# Reshaping a nanobody against a thioredoxin

Let's begin with the surface our binder covers. It is a stretch of helix and the loop that follows it, where small hydrophobic side chains sit among polar ones. It belongs to our target, thioredoxin from Sinobaca, and the binder is a nanobody of 113 residues. Every structure and every effect on binding you will meet here comes from computation, and none from measurement.

The target sequence: MEQINKEQLKQLKETSSGAVFYASPFCRTCQIAERVIEPMRKLYDVPFYKVNINEIPQEAVTEKIQSVPCLIVFKDGEPVKKMYTFDNPPYVLEQLHGELQSTLK

The starting nanobody: DVQLVESGGGLVQPGGSLRLSCAASESIISTSIMAWYRQGPGEQRELVAVIVPGGMAAYADSVKGRFTISRDNAKNMVYLLMSNLRPEDTAVYYCNRLSRSPWGQGTQVTVSS

Backbone model:
């Protein structure tokens, strides 16, 4: 997943669609979650980005992020899905498909 | 869920300092975003400061430069160091995980001459 900075995230949230994976580099559960998401993201014709929450702590306030890892799906700049659970790959895929099936490659 | 207990409040003169503490009943999940909130008399509860797992923080404009949030995951503690206190900082202060309920009892801070 491409890691993006504050300015790139702001541009995405203006009018774009995609998914943002919020993580910390010292978070083992974040590393496991990324390994689950990485093959799944390739199914969809929208970008998946990674944000280091330590670089943008205000984002936690803005999007009401309770913990990392967290994945937020944006459609046309609006948050439409927020996910915290990644230890069950079939469940994760079901949730992503529910939001992103229209973008299947 | 983790139970969180606030302490360290008291009566202080304007310009004074206090350090608030937030003790967890069990380990603070190292992945949690922690926050301090406050509620003044007749006011809505407002977010004061937030700290992310890596230790970076964000603050309400009204407290920037005067308040510092910190965390000690090994001790299951979150702190709020308050400096240059003003009467408008008078409130009950609450510690919580960001955007979570329920709330603890809080700790009263009163800034008065």

Numbering runs sequentially along each chain, with no antibody scheme applied. At the outset, CDR1 lies along the target's loop, with backbone hydrogen bonds to Gln66 and Val68. CDR2 and framework Leu47 cover the target's helical stretch from Ile53 to Val61, while CDR3 reaches its Ala60, Lys64 and Gln66. We compare each mutant with the baseline, meaning the best design so far.

## p.Leu98Asp

We start in CDR3, where Leu98 rests against the target's Ala60. Aspartate leaves the binder's predicted hold far looser than the baseline's. The mutant has no reliable placement on the target, probably because a short, charged side chain is a poor partner for alanine's methyl group.

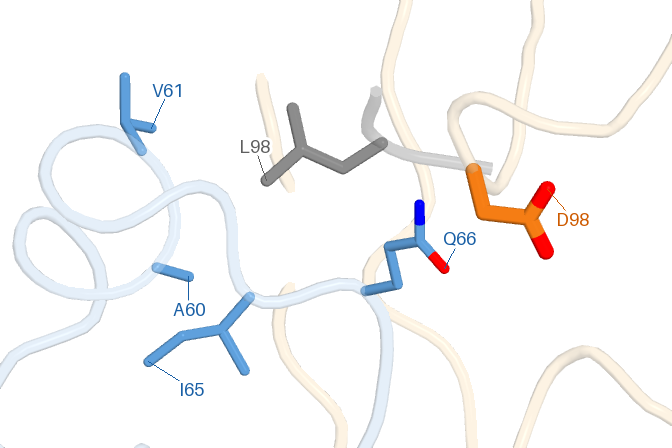
Here p.Leu98Asp is laid onto the earlier pose near target Ala60, Val61, Ile65 and Gln66, with the old side chain gray, the new one orange and target residues blue. Throughout, dashed lines are the polar contacts of just the one model drawn; the discussion ignores those that don't recur across predictions.

## p.Val52Phe

Over in CDR2, Val52 nestles against target Ile53, Asn54 and Pro57. Introducing phenylalanine is expected to lower binding sharply. No trustworthy arrangement of the complex emerges, and I suspect the ring needs more room than this spot offers.

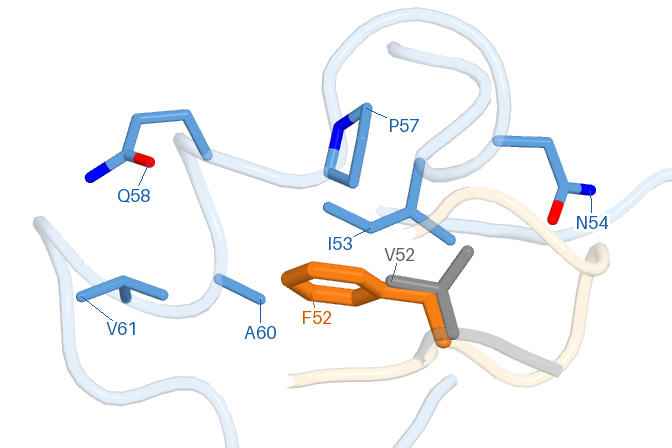
We see p.Val52Phe laid onto the earlier pose, beside target Ile53, Asn54 and Pro57.

## p.Arg100Lys

Arg100, in CDR3, leans on the target's Gln66. We try lysine, and modelled binding holds about steady. The lysine only grazes Gln66, which suggests the arginine's contact contributes little. We keep the baseline.

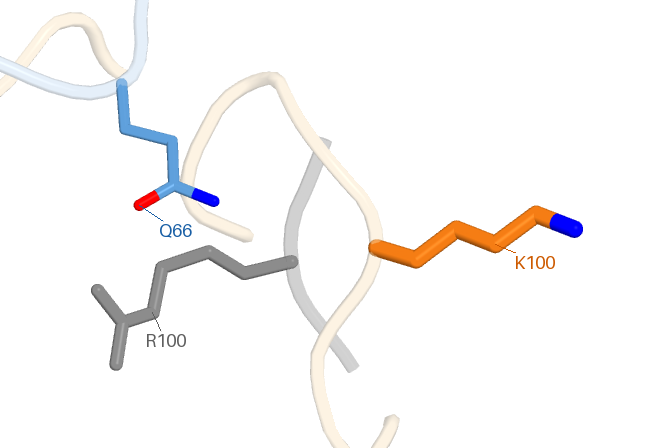
This is p.Arg100Lys beside target Gln66.

## p.Val52Glu

Back to Val52 and its target neighbours Ile53, Asn54 and Pro57. Against the baseline, glutamate is predicted to make a poorer binder. Its position on the target is uncertain. Extra length and a charge beside isoleucine and proline could both be costly.

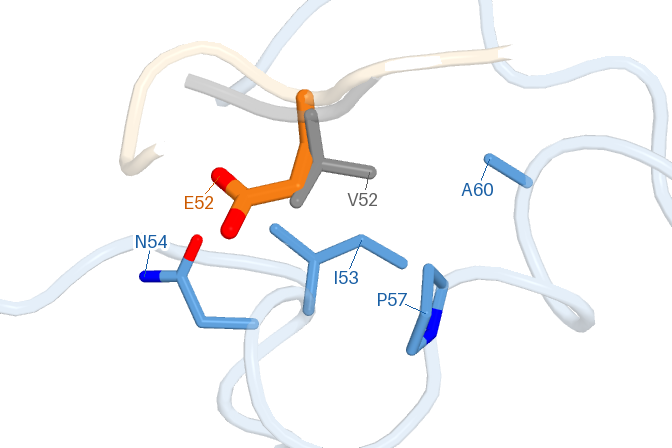
The view lays p.Val52Glu onto the earlier pose, near target Ile53, Asn54, Pro57 and Ala60.

## p.Val52Leu

Now we give the same valine, against the same target residues, just one more carbon. Computed binding by the leucine mutant trails the baseline by a wide margin, again without a dependable pose. Being hydrophobic is apparently not enough. Every replacement so far reaches farther than valine, so space looks like the limit.

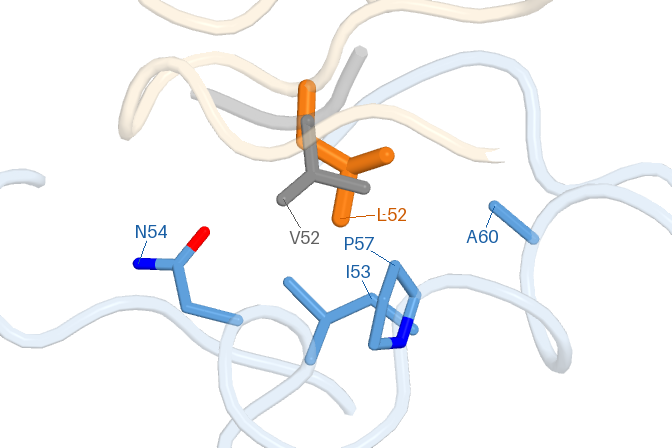
Target Ile53, Asn54, Pro57 and Ala60 appear around p.Val52Leu.

## p.Ile33Leu

In CDR1, Ile33 fits against target Ala60, Ile65, Gln66 and Ser67, and its backbone hydrogen-bonds to that of Gln66. Leucine leaves the predicted hold looser, and the binder cannot be placed with confidence. These side chains are isomers, so the likely issue is shape: isoleucine branches next to the backbone, leucine a carbon farther out.

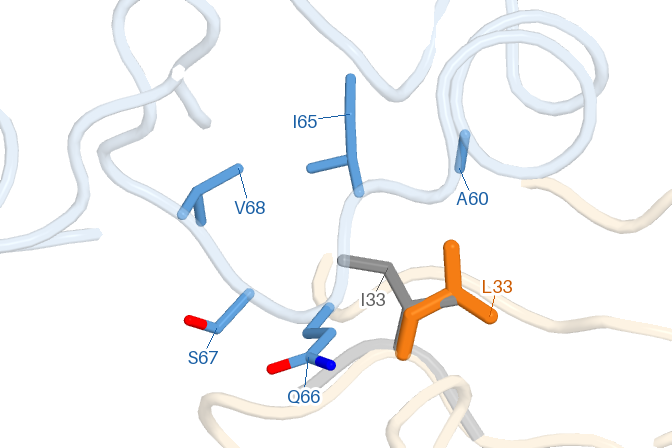
Here p.Ile33Leu is laid onto the earlier pose, by target Ala60 and Ile65 through Val68.

## p.Arg100Ser

We return to Arg100, lying against target Gln66. Introducing serine is expected to raise binding, so this mutant becomes our baseline. Serine only brushes Gln66, and the contacts don't explain the gain. Since lysine changed little, perhaps it helps to shed a long, flexible, positive side chain.

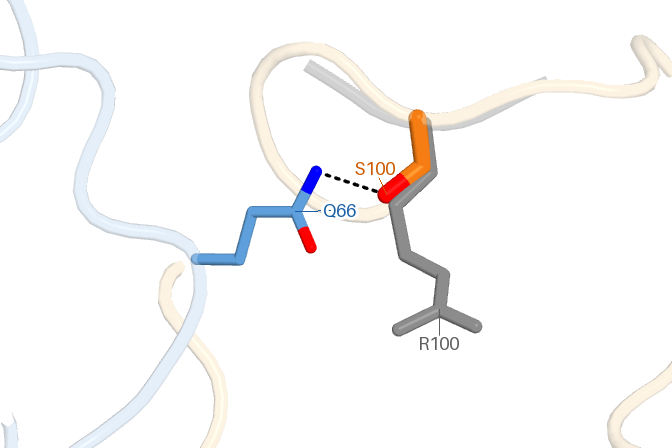
The close-up shows p.Arg100Ser with target Gln66.

## p.Ala58Phe

The binder's Ala58, in CDR2, makes glancing contact with target Pro57 and Gln58. We try phenylalanine, and modelled binding drops steeply. No convincing pose is found. A light contact need not mean spare room, and the ring may crowd the helix.

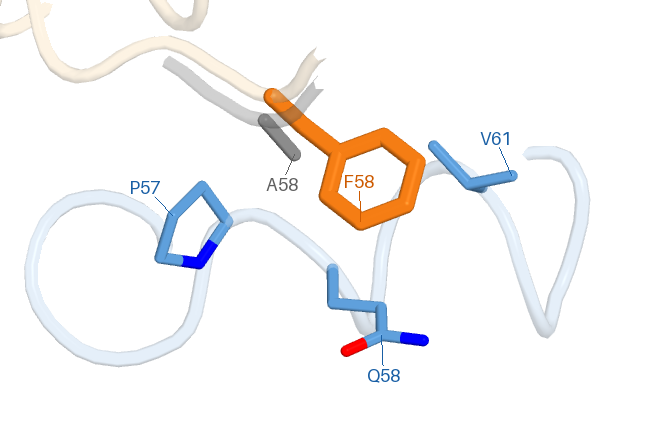
We see p.Ala58Phe near target Pro57, Gln58 and Val61.

## p.Leu98Glu

In the current baseline, Leu98 touches target Ala60 and Lys64. Glutamate is predicted to make a far poorer binder. It lies against Lys64 and Ile65 but gives up Ala60. You might expect the nearby lysine to welcome an acid, yet both acids fare badly here, which points to a need for nonpolar contact.

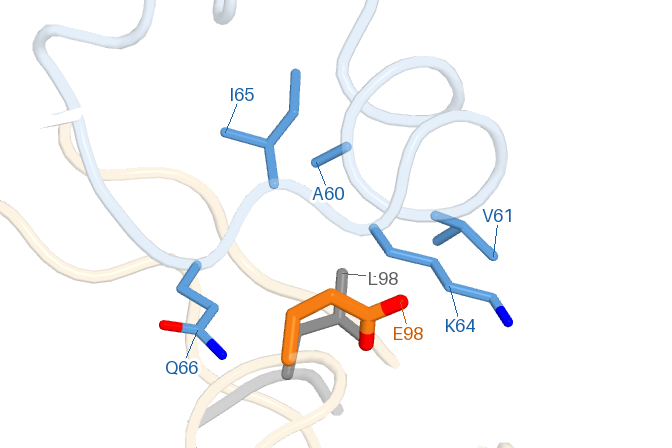
This is p.Leu98Glu among target Ala60, Val61, Lys64, Ile65 and Gln66.

## p.Ser99Thr

Next door, Ser99 sits against target Lys64 and makes a backbone hydrogen bond to Gln66. Computed binding by the threonine mutant trails the baseline. Residue 99 loses both interactions and meets target Cys27 instead. A branch so close to the backbone may disturb how CDR3 settles.

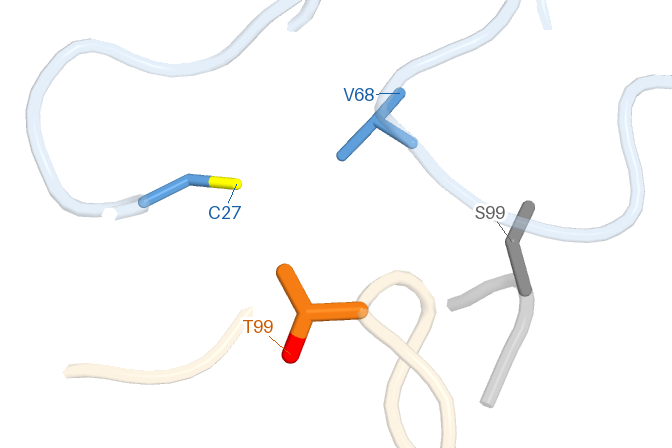
With the old binder laid onto the new pose, p.Ser99Thr appears near target Cys27 and Val68.

## p.Ser32Asp

Ser32, in CDR1, skims target Gln66 and Ser67. Aspartate leaves the predicted hold looser than the baseline's. The binder adopts a different pose, in which residue 32 has no consistent partner. Possibly a carboxylate is awkward between Thr31 and Ile33, the binder residues that pair with the target's backbone.

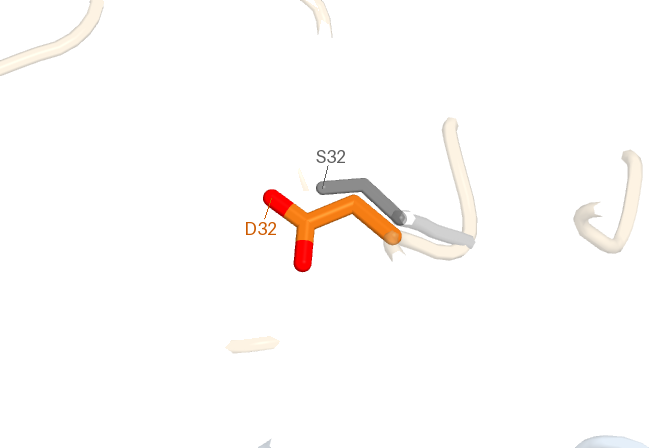
The old binder is laid onto the new pose for p.Ser32Asp, with no target residue close enough to draw.

## p.Ser32Gly

Now take the same serine, at the edge of target Gln66 and Ser67, and remove its side chain. Introducing glycine is expected to leave binding about intact. The faint contacts persist, so the hydroxyl seems dispensable. The baseline keeps its serine.

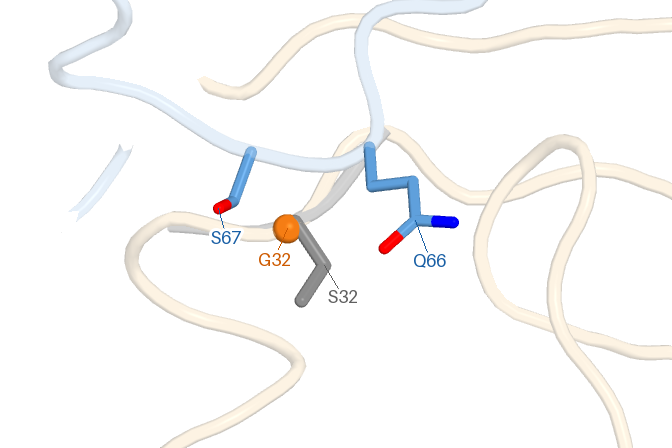
Here p.Ser32Gly sits beside target Gln66 and Ser67.

## p.Ala57Leu

The binder's Ala57, in CDR2, just reaches the target's Pro57. We try leucine, and modelled binding falls heavily, leaving no well-defined pose. As with the neighbouring alanine, added bulk may keep CDR2 from lying close to the helix.

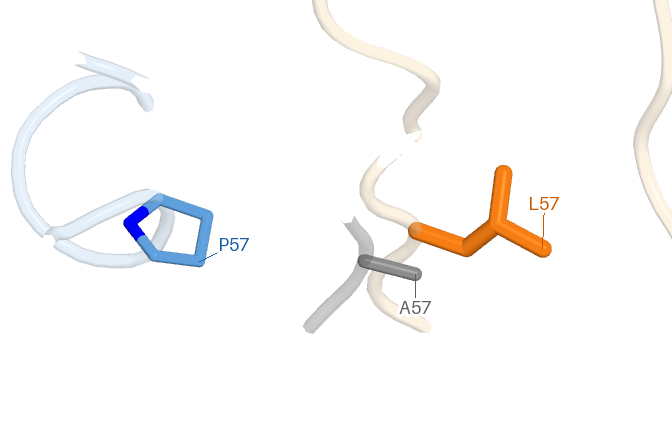
The view shows p.Ala57Leu with target Pro57.

## p.Ser99Ile

We revisit Ser99, with its contact to target Lys64 and backbone bond to Gln66. Against the baseline, isoleucine is predicted to make a much poorer binder. Both interactions survive, although the binder's Leu98 loses touch with Lys64. That hardly explains so large a drop, but notice that isoleucine, like threonine, branches at the beta carbon.

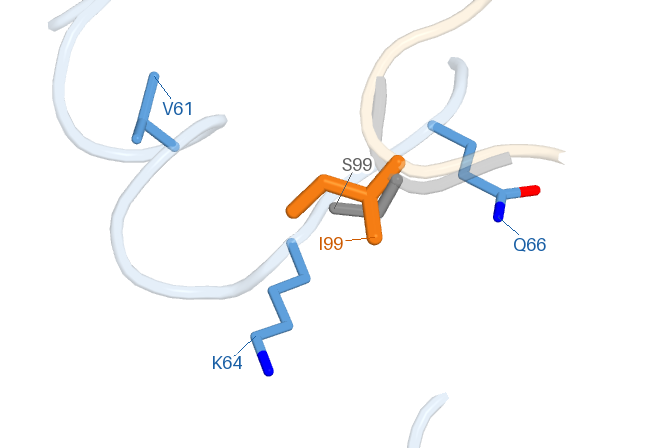
This is p.Ser99Ile near target Val61, Lys64 and Gln66.

## p.Val50Phe

Val50, in CDR2, shares the target's Val61 with framework Leu47. Computed binding by the phenylalanine mutant falls short of the baseline. The ring keeps Val61 and adds target Pro57, but Leu47 loses Val61, and the binder's Leu98 shifts from Lys64 to Val61. The ring seems to gain contact by displacing its neighbours.

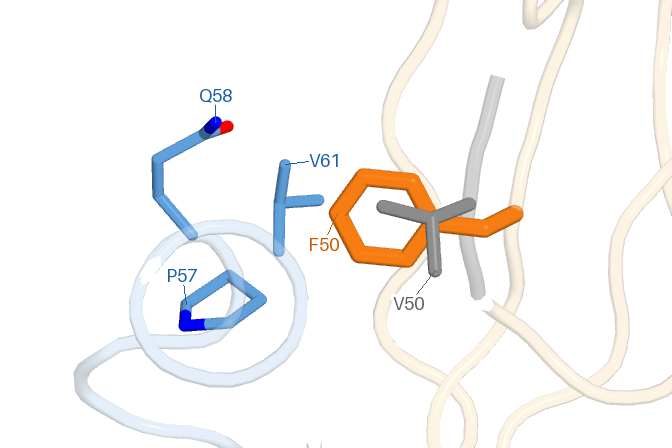
We see p.Val50Phe against target Pro57, Gln58 and Val61.

## p.Met56Ile

Met56, also in CDR2, lies across target Asn54 and Pro57. Isoleucine leaves the predicted hold looser. It retains Pro57 but not Asn54, and Leu98 again parts from target Lys64. A stiffer, branched residue may suit this part of the loop less well than flexible methionine.

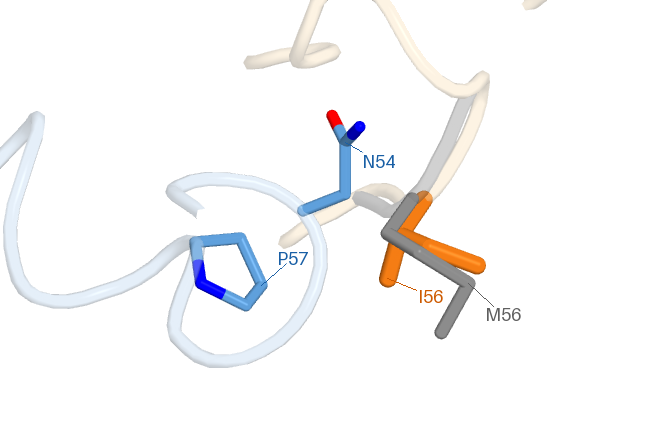
The close-up shows p.Met56Ile with target Asn54 and Pro57.

## p.Met56Gly

Suppose we strip Met56 of the side chain that covers target Asn54 and Pro57. Introducing glycine is expected to raise binding, and this becomes the baseline, with Ser100 retained. Glycine scarcely touches either residue, so the gain is unlikely to come from its own packing. Taken with isoleucine, it suggests that CDR2 benefits from backbone freedom here.

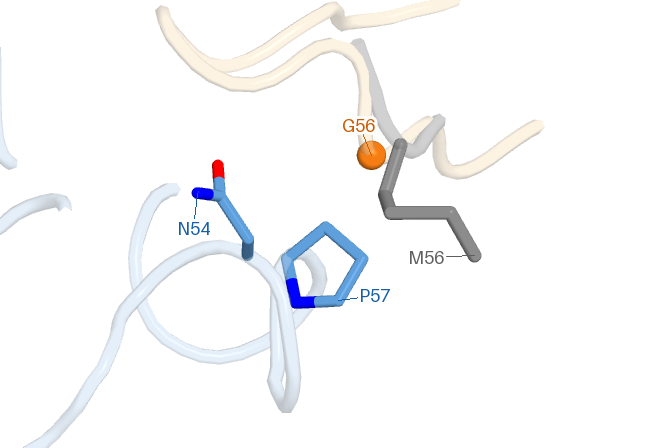
Here p.Met56Gly appears beside target Asn54 and Pro57.

## p.Val52Thr

We come back to Val52, still tucked against target Ile53, Asn54 and Pro57. We try threonine, and modelled binding rises greatly, giving us a new baseline. Threonine keeps those contacts and adds a hydrogen bond to Asn54. It has nearly valine's shape, with a hydroxyl in place of a methyl, so it probably satisfies the asparagine without demanding the room that phenylalanine, glutamate and leucine need.

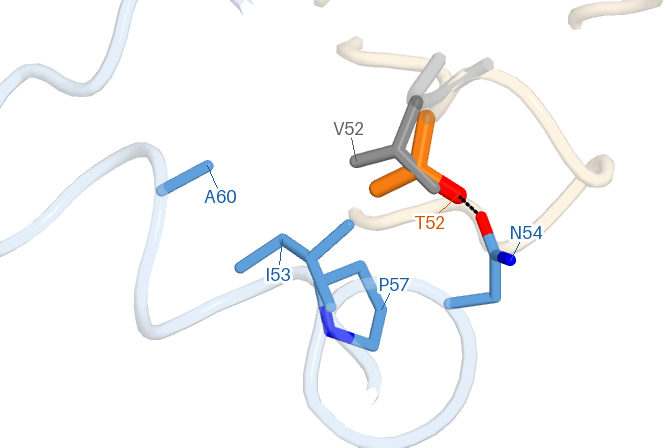
This is p.Val52Thr among target Ile53, Asn54, Pro57 and Ala60.

## p.Ser99Tyr

In this baseline, Ser99 holds target Gln66 through its backbone hydrogen bond. Tyrosine is predicted to leave binding essentially unchanged, so serine stays. The bond persists, and the ring lies against target Val61 and Lys64 with no clear benefit. Although the baseline has changed, this suggests that threonine and isoleucine suffered from their branching more than their size.

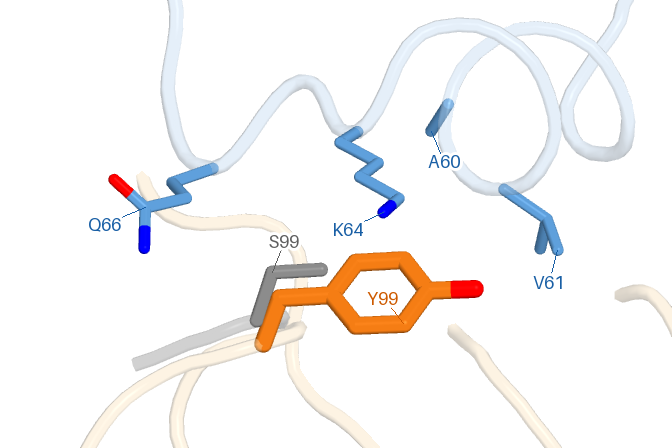
We see p.Ser99Tyr near target Ala60, Val61, Lys64 and Gln66.

## The resulting design: p.Val52Thr + p.Met56Gly + p.Arg100Ser

Our best design carries these substitutions, and it is predicted to bind far better than the starting nanobody, with a confidently modelled interface. In this complex, Ser100 hydrogen-bonds to target Gln66, and the binder's Arg97 rests against that same glutamine.

The final sequence: DVQLVESGGGLVQPGGSLRLSCAASESIISTSIMAWYRQGPGEQRELVAVITPGGGAAYADSVKGRFTISRDNAKNMVYLLMSNLRPEDTAVYYCNRLSSSPWGQGTQVTVSS

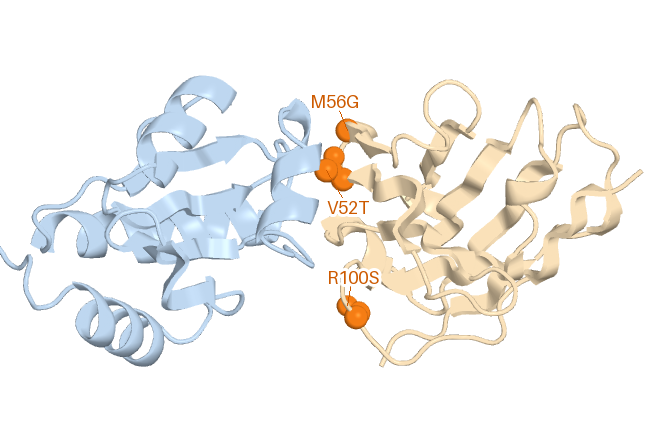
The whole final complex shows the target in pale blue, the binder in pale orange and the changed side chains as orange spheres.

## What this target asks of a binder

So what do the predictions favor? Along the target's loop, they favor preserving the backbone hydrogen bonds, from binder Thr31 to Val68 and from Ile33 and Ser99 to Gln66. Position 33 prefers isoleucine to leucine, and position 100 prefers serine to a long, basic residue.

On the helix, they favor modest hydrophobic side chains: binder Leu47 and Val50 against target Val61, and Leu98 against Ala60. Position 52 does best with threonine, which fits against Ile53 and Pro57 and joins the binder's Gly54 in hydrogen-bonding to Asn54. The rest of that CDR2 stretch does best small, with glycine at 56 and alanine at 57 and 58.

The predictions argue against extra bulk at binder positions 50, 52, 57 and 58, acids at 32, 52 and 98, and beta branching at 56 and 99. On this surface, they reward a close fit and a well-placed hydroxyl more than a larger side chain.